# Tuning a nanobody against an SMI1/KNR4 family protein

The starting design is a nanobody that sits with all three binding loops against an SMI1/KNR4 family protein from Periweissella cryptocerci.

Target sequence: MDKYKFLSKYTLSDSKAIPVKNSRKLGEIRVPEYWLAILDEKDIEKKKNIVLNEWKKYVKVELRNTIQYLESFLKNIELFRVEDDVYLLYTIESYQTNKTMYYAGGNPLTIHRDMNDNLKALWGNIPIALRNFYEKLHDGFYYYPSQSMGLDKMLNIESMDDVELPLNIEPKINIQNTYNFLSTGSGSYVTLDITNDENVKTMIWLKDFEPMLDLEFWDAIDEYYYIGFDE

Starting nanobody: QVQLQESGGGLVQAGGSLRLSCAASGRTHSILSMGWYRQAPGKERELVATIFLNIYILYADSVRGRFTIARDNAKNTVYLQMNSLNPEDTAVYYCNALQLSVPLGRIYEYWGQGTQVTVSS

This is the structural model for those sequences.
Amino acid sequence: MDKYKFLSKYTLSDSKAIPVKNSRKLGEIRVPEYWLAILDEKDIEKKKNIVLNEWKKYVKVELRNTIQYLESFLKNIELFRVEDDVYLLYTIESYQTNKTMYYAGGNPLTIHRDMNDNLKALWGNIPIALRNFYEKLHDGFYYYPSQSMGLDKMLNIESMDDVELPLNIEPKINIQNTYNFLSTGSGSYVTLDITNDENVKTMIWLKDFEPMLDLEFWDAIDEYYYIGFDE
Amino acid sequence: QVQLQESGGGLVQAGGSLRLSCAASGRTHSILSMGWYRQAPGKERELVATIFLNIYILYADSVRGRFTIARDNAKNTVYLQMNSLNPEDTAVYYCNALQLSVPLGRIYEYWGQGTQVTVSS
Repeated sequence: MDKYKFLSKYTLSDSKAIPVKNSRKLGEIRVPEYWLAILDEKDIEKKKNIVLNEWKKYVKVELRNTIQYLESFLKNIELFRVEDDVYLLYTIESYQTNKTMYYAGGNPLTIHRDMNDNLKALWGNIPIALRNFYEKLHDGFYYYPSQSMGLDKMLNIESMDDVELPLNIEPKINIQNTYNFLSTGSGSYVTLDITNDENVKTMIWLKDFEPMLDLEFWDAIDEYYYIGFDE
Repeated sequence: QVQLQESGGGLVQAGGSLRLSCAASGRTHSILSMGWYRQAPGKERELVATIFLNIYILYADSVRGRFTIARDNAKNTVYLQMNSLNPEDTAVYYCNALQLSVPLGRIYEYWGQGTQVTVSS
């Protein structure tokens, strides 16, 4: 199946995923400077260096294993567009299976448009590396066909406020200020309680289990990227 | 699609040690956790120890300090080292694994057949 026909199959609302081959195809849509550099570059290895150097500016330590995987197994990087939204498409070859895995990185210049009002009020409490990721690198970075297995786009980041907690967990977190930054699908999440910027609390949610507490956010995110890439 | 095979159970005197092994086979790539539960006669199955995401370890309070869980990712095998065993540790020990299905986002749970551990006075 043609790459963009495949991506369009998994694009919502019957919209088409269309390659962006030059800056004129962006119209009035603004993208980061490093995206323009990728767009103007023809050498695949140079494109990879541009994007991975940008990752290293913001998440070099936090996503070390993700970056190492991409250094070895990212095969192409290109821009594509769905209506007014522009993405970077990462073509990754799974080390274990040799399958092609399509990840999308969203446009970081649009995150404030999509952020809900309560999250806006708490955004300053987000750890600096995560703020930089969303503001500078990508509006999420996820497996495109399922829109999962990675940091989600801002539009899909919501409070867990509708979830009933076990009594032993309830006093430990503020569920109203607990946001789902990563979904694995069917009721599994990595979340942050961002009530207090000095004590941001990470939780992992698995269906039918109590939420796990006292976890390192970036270790969890880095592991889920590996699982998704190497599927 | 994951098969779990336990080994290492048996009879041991109080104060002794045993090491349980559980090997996973089949499609093992996206296993999120491996661990051990146990069930004594007339009791409900209870968590003993589990490893999530290869970096997070959880122990039941009753075994903390005496039992150690470890995972060998190259062999897709989890081990439970049980030290300072007492008669209350007598149970069938079951290996457990949770696997993430990436296309559907579902969590699948697998169980081994169990291995008997008997601690004599």

Residues are numbered sequentially along each chain, not by an antibody scheme. All structures and outcomes here come from computation rather than experiment.

In CDR1, H29 rests on target Q96 and E231, while R27 lies near the similarly charged target K99. In CDR2, F52 covers target L206 and M212, L53 and I55 lean on the target helix spanning D219 to Y224, and Y56 meets target L215. In CDR3, L98 touches target F209, L100 and V102 share target M149, and the backbone of L104 and G105 hydrogen-bonds to target S186.

Each variant is built from the working design, the best so far, and compared with it. Substituted positions always belong to the nanobody.

## H to N at position 29, R to E at position 106

What follows from a smaller CDR1 side chain and a charge reversal in CDR3? The modelled interface improves, and this variant becomes the working design. Where H29 lay against target Q96 and E231, N29 offers E231 a hydrogen bond, as suits an amide beside a carboxylate. Position 106 only grazes target S186 either way, and binder P103 gains contact with target Y143. Neither substitution can be credited alone.

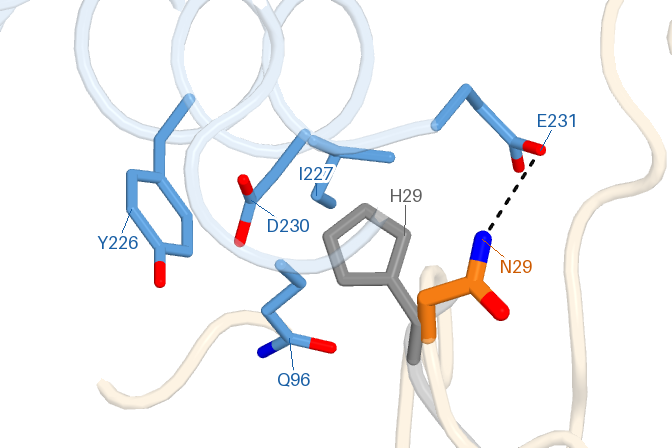
H to N at position 29, with the old side chain gray, the new one orange, and target residues including Q96, D230 and E231 blue. Only one of the repeated predictions is pictured each time, with dashes for its possible hydrogen bonds; the text goes by what most predictions agree on, which may be fewer bonds.

## I to N at position 55, L to E at position 100, L to R at position 104

How does the design respond to polar side chains at these positions? The modelled interface deteriorates sharply, and the nanobody can no longer be placed reliably. Previously I55 touched target D219, L100 lay on target M149 and T184, and the L104 backbone bonded to target S186. Putting a charge against the methionine is a plausible cost, but there are no dependable new contacts to confirm it.

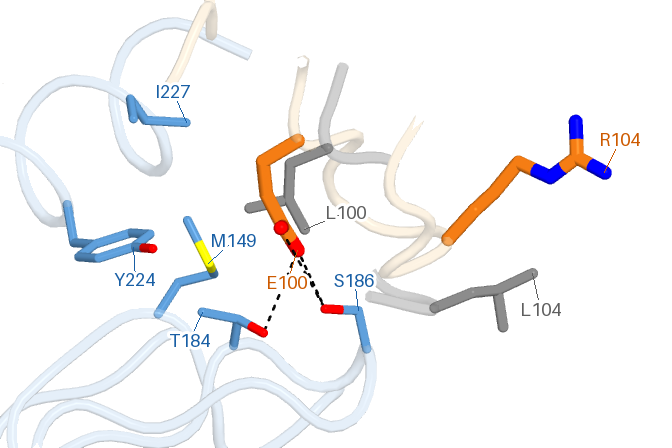
L to E at position 100 and L to R at position 104, with target M149, T184 and S186.

## I to R at position 55, Y to F at position 56, V to I at position 102

What does a positive charge do alongside two conservative substitutions? The modelled interface holds about level, so the working design stays. R55 keeps the contact with target D219 and adds salt bridges to target D219, D222 and E223. F56 trades target M212 for D219 and A220, while I102 trades target Y143 for I227. Binder P103 also leaves Y143. In this combination, complementary charge brings no net gain.

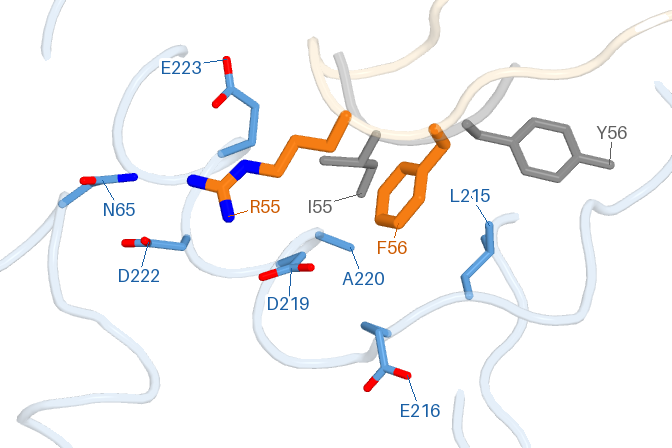
Y to F at position 56 and I to R at position 55, with target L215, D219, D222 and E223.

## L to E at position 104

What happens when this CDR3 leucine becomes an acid? The modelled interface improves, and E104 is carried forward. Both residues hydrogen-bond to target S186 through their backbone, so the contacts do not explain the gain. Glutamate may simply suit a position whose side chain has no target surface to cover.

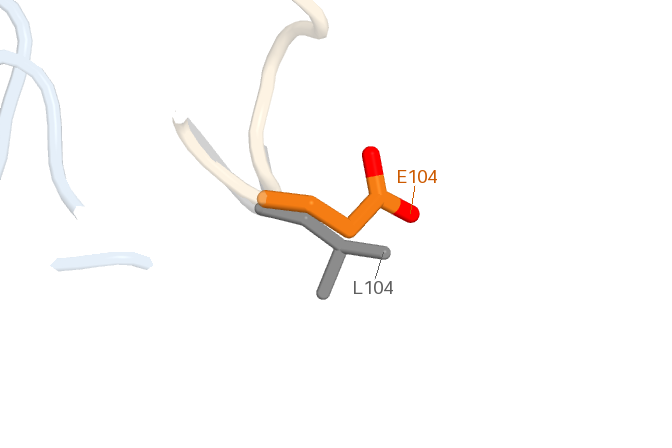
L to E at position 104, with no target residue near enough to draw.

## F to E at position 52, Y to T at position 56, G to Y at position 105

What if CDR2 gives up aromatic rings and CDR3 gains one? The modelled interface deteriorates. E52 retains target M212 but loses I204 and L206, and T56 holds only target L215. Y105 reaches target M149 and hydrogen-bonds to target E231, but the nanobody shifts, and its R27 and S30 lose the bonds they make to E231 in the working design. Uncovering the hydrophobic patch probably contributes.

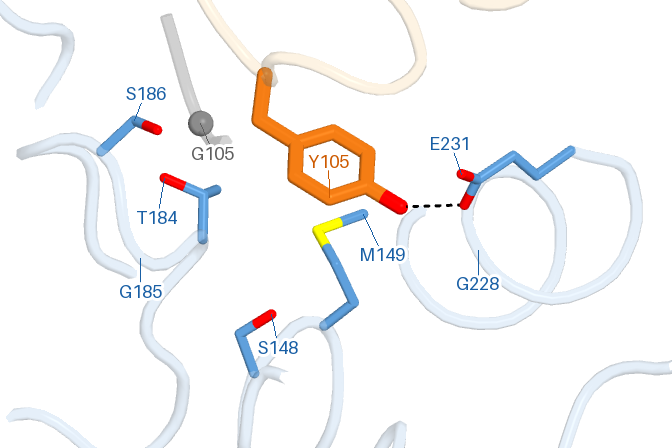
G to Y at position 105, with target M149, S186 and E231.

## R to K at position 27, S to Y at position 30

How does CDR1 fare with lysine and tyrosine? With this pair, the modelled interface deteriorates. R27 had a salt bridge to target E231, whereas K27 finds no lasting partner. Y30 preserves serine's hydrogen bond to E231 and adds packing there and on target I227. New hydrogen bonds form elsewhere, but they apparently cannot offset the lost bridge and reduced packing by binder Y56, V102 and P103.

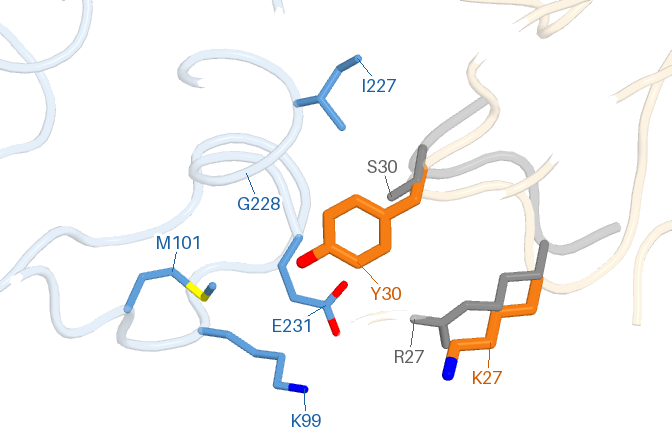
S to Y at position 30 and R to K at position 27, with target K99, I227 and E231.

## L to M at position 53

Does a longer, more flexible side chain matter here? The modelled interface is essentially unchanged, and leucine stays. M53 still lies against target E223 and Y224, exchanging target A220 for I227. One nonpolar contact seems to stand in for another.

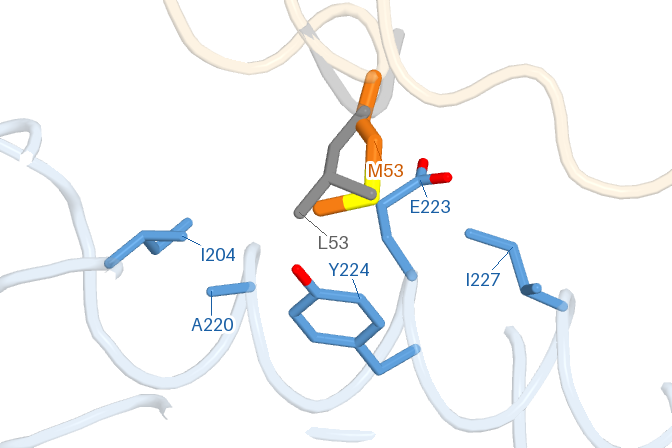
L to M at position 53, with target A220, E223, Y224 and I227.

## L to I at position 53

What about leucine's isomer? The modelled interface deteriorates. I53 keeps target A220 and Y224 but no longer packs against target E223, although binder N54 gains a hydrogen bond to it. Leucine and methionine both reach E223, which suggests that branching next to the backbone fits this helix less well.

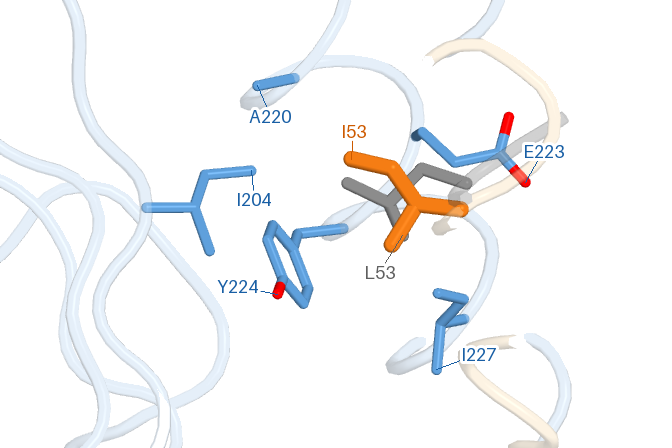
L to I at position 53, with target A220, E223 and Y224.

## L to F at position 32, L to I at position 98

What comes of reshaping these hydrophobic side chains? The modelled interface deteriorates greatly. F32 presses on target L206 and Y224, which L32 only brushed, while I98 nearly loses target F209. Binder F52 gains F209 but leaves target I204, and binder L53 and L100 lose target A220 and T184, respectively. The new shapes may disturb neighbouring packing, though their effects cannot be separated.

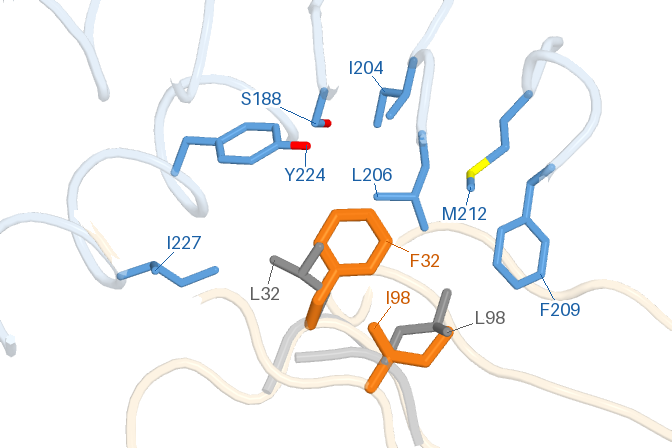
L to F at position 32 and L to I at position 98, with target L206, F209 and Y224.

## I to V at position 55, Y to E at position 56

How do valine and glutamate perform in CDR2? In this variant the modelled interface deteriorates. V55 touches target D219 as isoleucine did, while E56 keeps target L215 but loses M212. A carboxylate is probably a poor substitute for a ring on that nonpolar surface, although the shorter valine may also contribute.

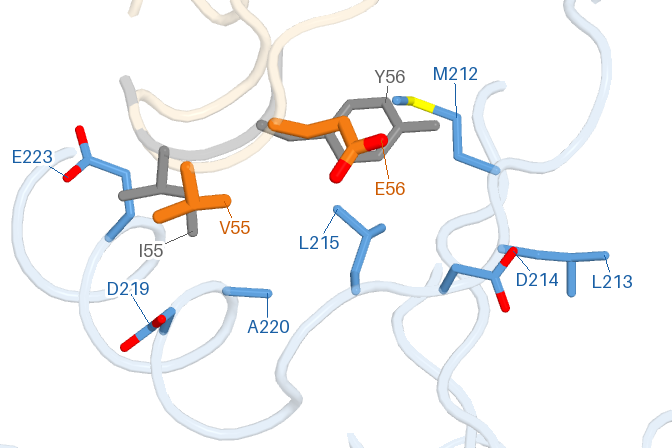
Y to E at position 56 and I to V at position 55, with target M212, L215 and D219.

## F to L at position 52

What is the effect of staying hydrophobic without the ring? The modelled interface deteriorates. L52 still meets target L206 and M212 but falls short of I204. Phenylalanine's larger, flatter surface appears to fill this patch more completely.

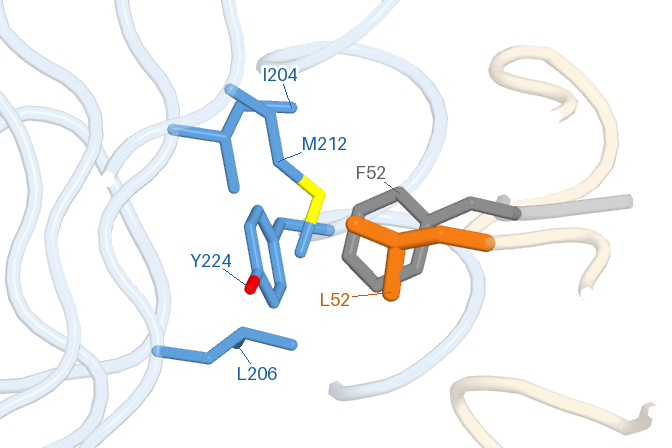
F to L at position 52, with target I204, L206 and M212.

## Y to F at position 56

Does the tyrosine hydroxyl make a difference? The modelled interface stays about the same, and Y56 is retained. F56 remains on target L215 and swaps target M212 for D219 and A220. Since losing M212 is tolerated here, the ring itself may be what the threonine and glutamate variants lacked.

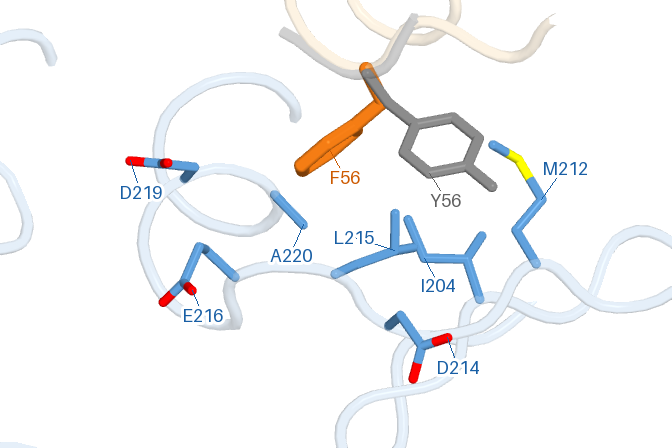
Y to F at position 56, with target M212, L215, D219 and A220.

## L to R at position 53, L to P at position 100

Where do arginine and proline take the design? The modelled interface deteriorates severely, leaving no trustworthy binding pose. L53 had nestled against target A220, E223 and Y224, and L100 against target M149 and T184. Arginine may be hard to accommodate despite nearby acids, and proline may distort CDR3. Either could be responsible.

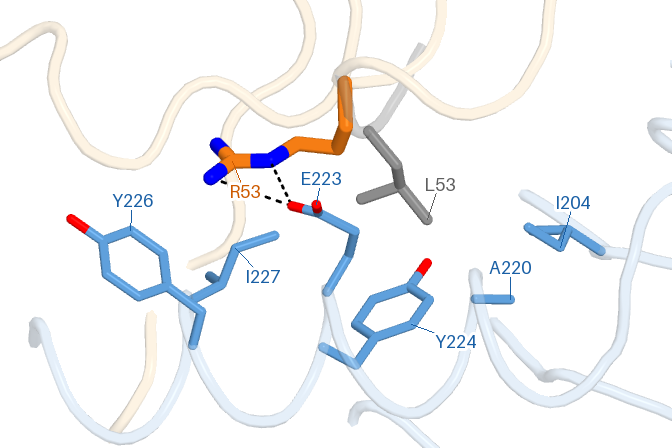
L to R at position 53, with target A220, E223 and Y224.

## L to F at position 98

How does an aromatic residue fare early in CDR3? The modelled interface deteriorates. F98 contacts target F209 just as leucine did, and binder N54 gains a hydrogen bond to target E223, so the contacts offer no clear reason. Leucine's shape may simply fit better.

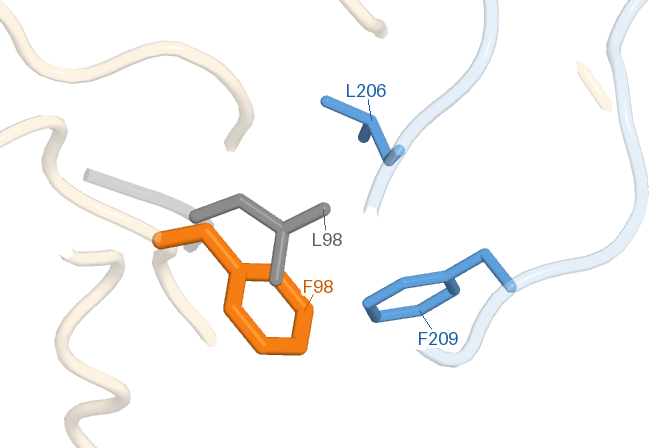
L to F at position 98, with target L206 and F209.

## N to S at position 29, V to L at position 102

What results from shortening one side chain and lengthening another? The modelled interface deteriorates. In the working design N29 now hydrogen-bonds to the backbone of target D230, which S29 hardly reaches. L102 keeps valine's contacts with target M149 and E231, but binder P103 comes off target Y143. Either loss could matter.

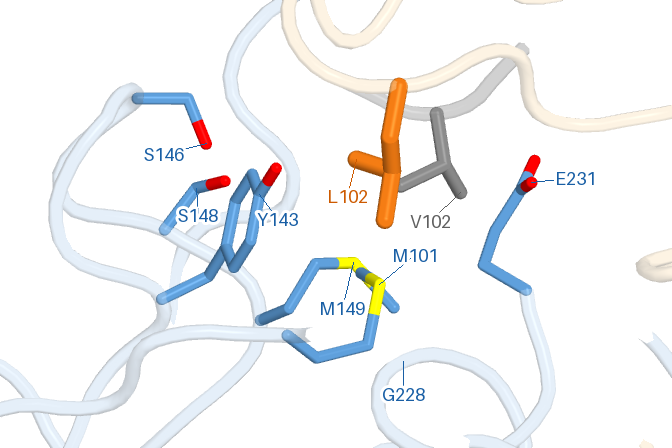
V to L at position 102, with target Y143, M149 and E231.

## L to K at position 58, S to N at position 101, P to D at position 103

What do these polar replacements bring? The modelled interface improves, and all three enter the working design. Like proline, D103 rests on target Y143, but it adds a hydrogen bond there and a salt bridge to target K99, despite lying near the acidic target E231. Binder V102 also gains Y143, binder L53 loses target A220, and the backbone bond to target S186 passes from E104 to G105. Positions 58 and 101 make no persistent contact before or after, so D103 is the likeliest contributor, though it is not tested alone.

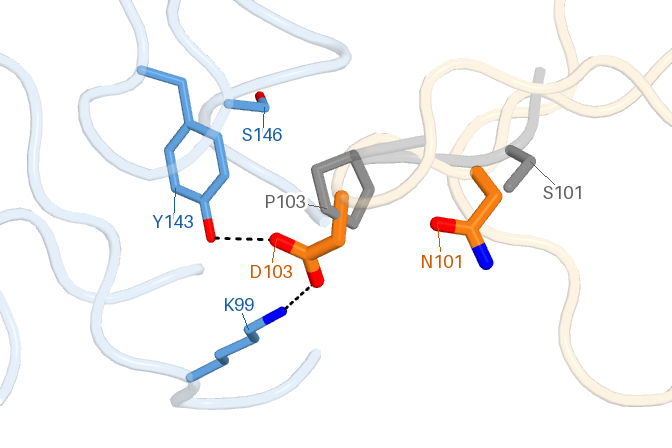
P to D at position 103 and S to N at position 101, with target K99, Y143 and S146.

## F to L at position 52, D to E at position 103, G to A at position 105

How do these conservative substitutions add up? The modelled interface deteriorates by a wide margin. L52 keeps phenylalanine's partners this time, though it was unfavorable alone. E103 retains the salt bridge to target K99 but loses the hydrogen bond to target Y143. A105 touches target G185, and both glycine's backbone bond and binder E106's bond to target S186 disappear. These lost bonds may outweigh the packing gained elsewhere.

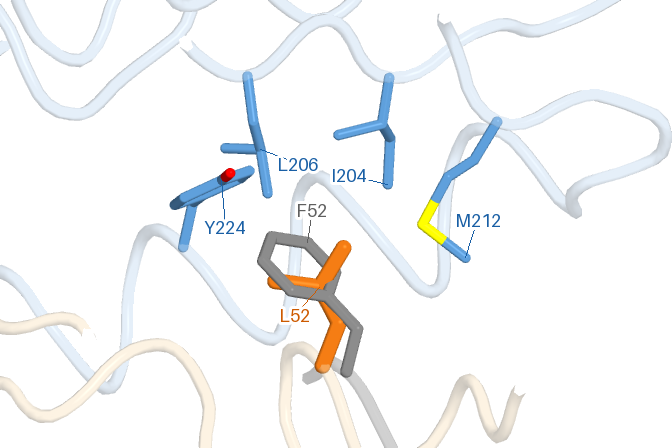
F to L at position 52, with target I204, L206, M212 and Y224.

## The final design

The best design overall carries N29, K58, N101, D103, E104 and E106, and its modelled interface is confidently placed and far better than the starting one.

Final nanobody: QVQLQESGGGLVQAGGSLRLSCAASGRTNSILSMGWYRQAPGKERELVATIFLNIYIKYADSVRGRFTIARDNAKNTVYLQMNSLNPEDTAVYYCNALQLNVDEGEIYEYWGQGTQVTVSS

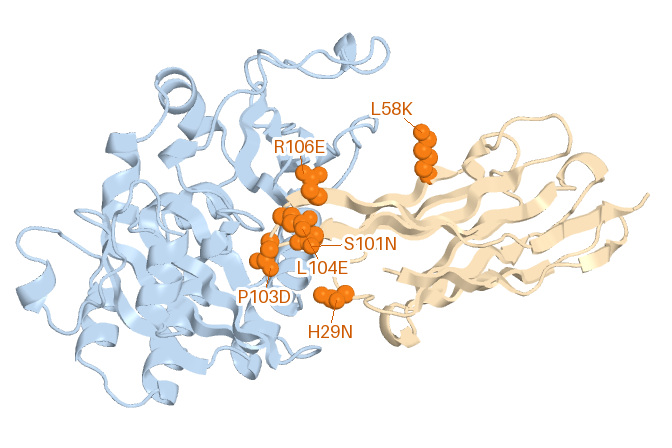
The whole final complex, with the target pale blue, the nanobody pale orange, and side chains that differ from the start as orange spheres.

## What this target wants from a binder

The predictions favor keeping the hydrophobic centre intact. That means phenylalanine at 52 over target I204, L206 and M212, leucine or methionine at 53 against target E223 and Y224, and an aromatic ring at 56 on target L215. In CDR3, they favor L98 beside target F209, with L100 and V102 around target M149.

Around that centre, they favor well-placed polar groups: R27, N29 and S30 toward target E231, aspartate at 103 toward target K99 and Y143, and glutamate over leucine at 104. Glycine at 105 and glutamate at 106 supply hydrogen bonds to target S186.

Variants that put charge at 52, 53, 56 or 100, proline at 100, or extra bulk at 32 or 105 all fare worse in the models, although each includes other substitutions. Single substitutions argue directly against L52, I53 and F98, which suggests that this surface selects for shape as well as hydrophobicity.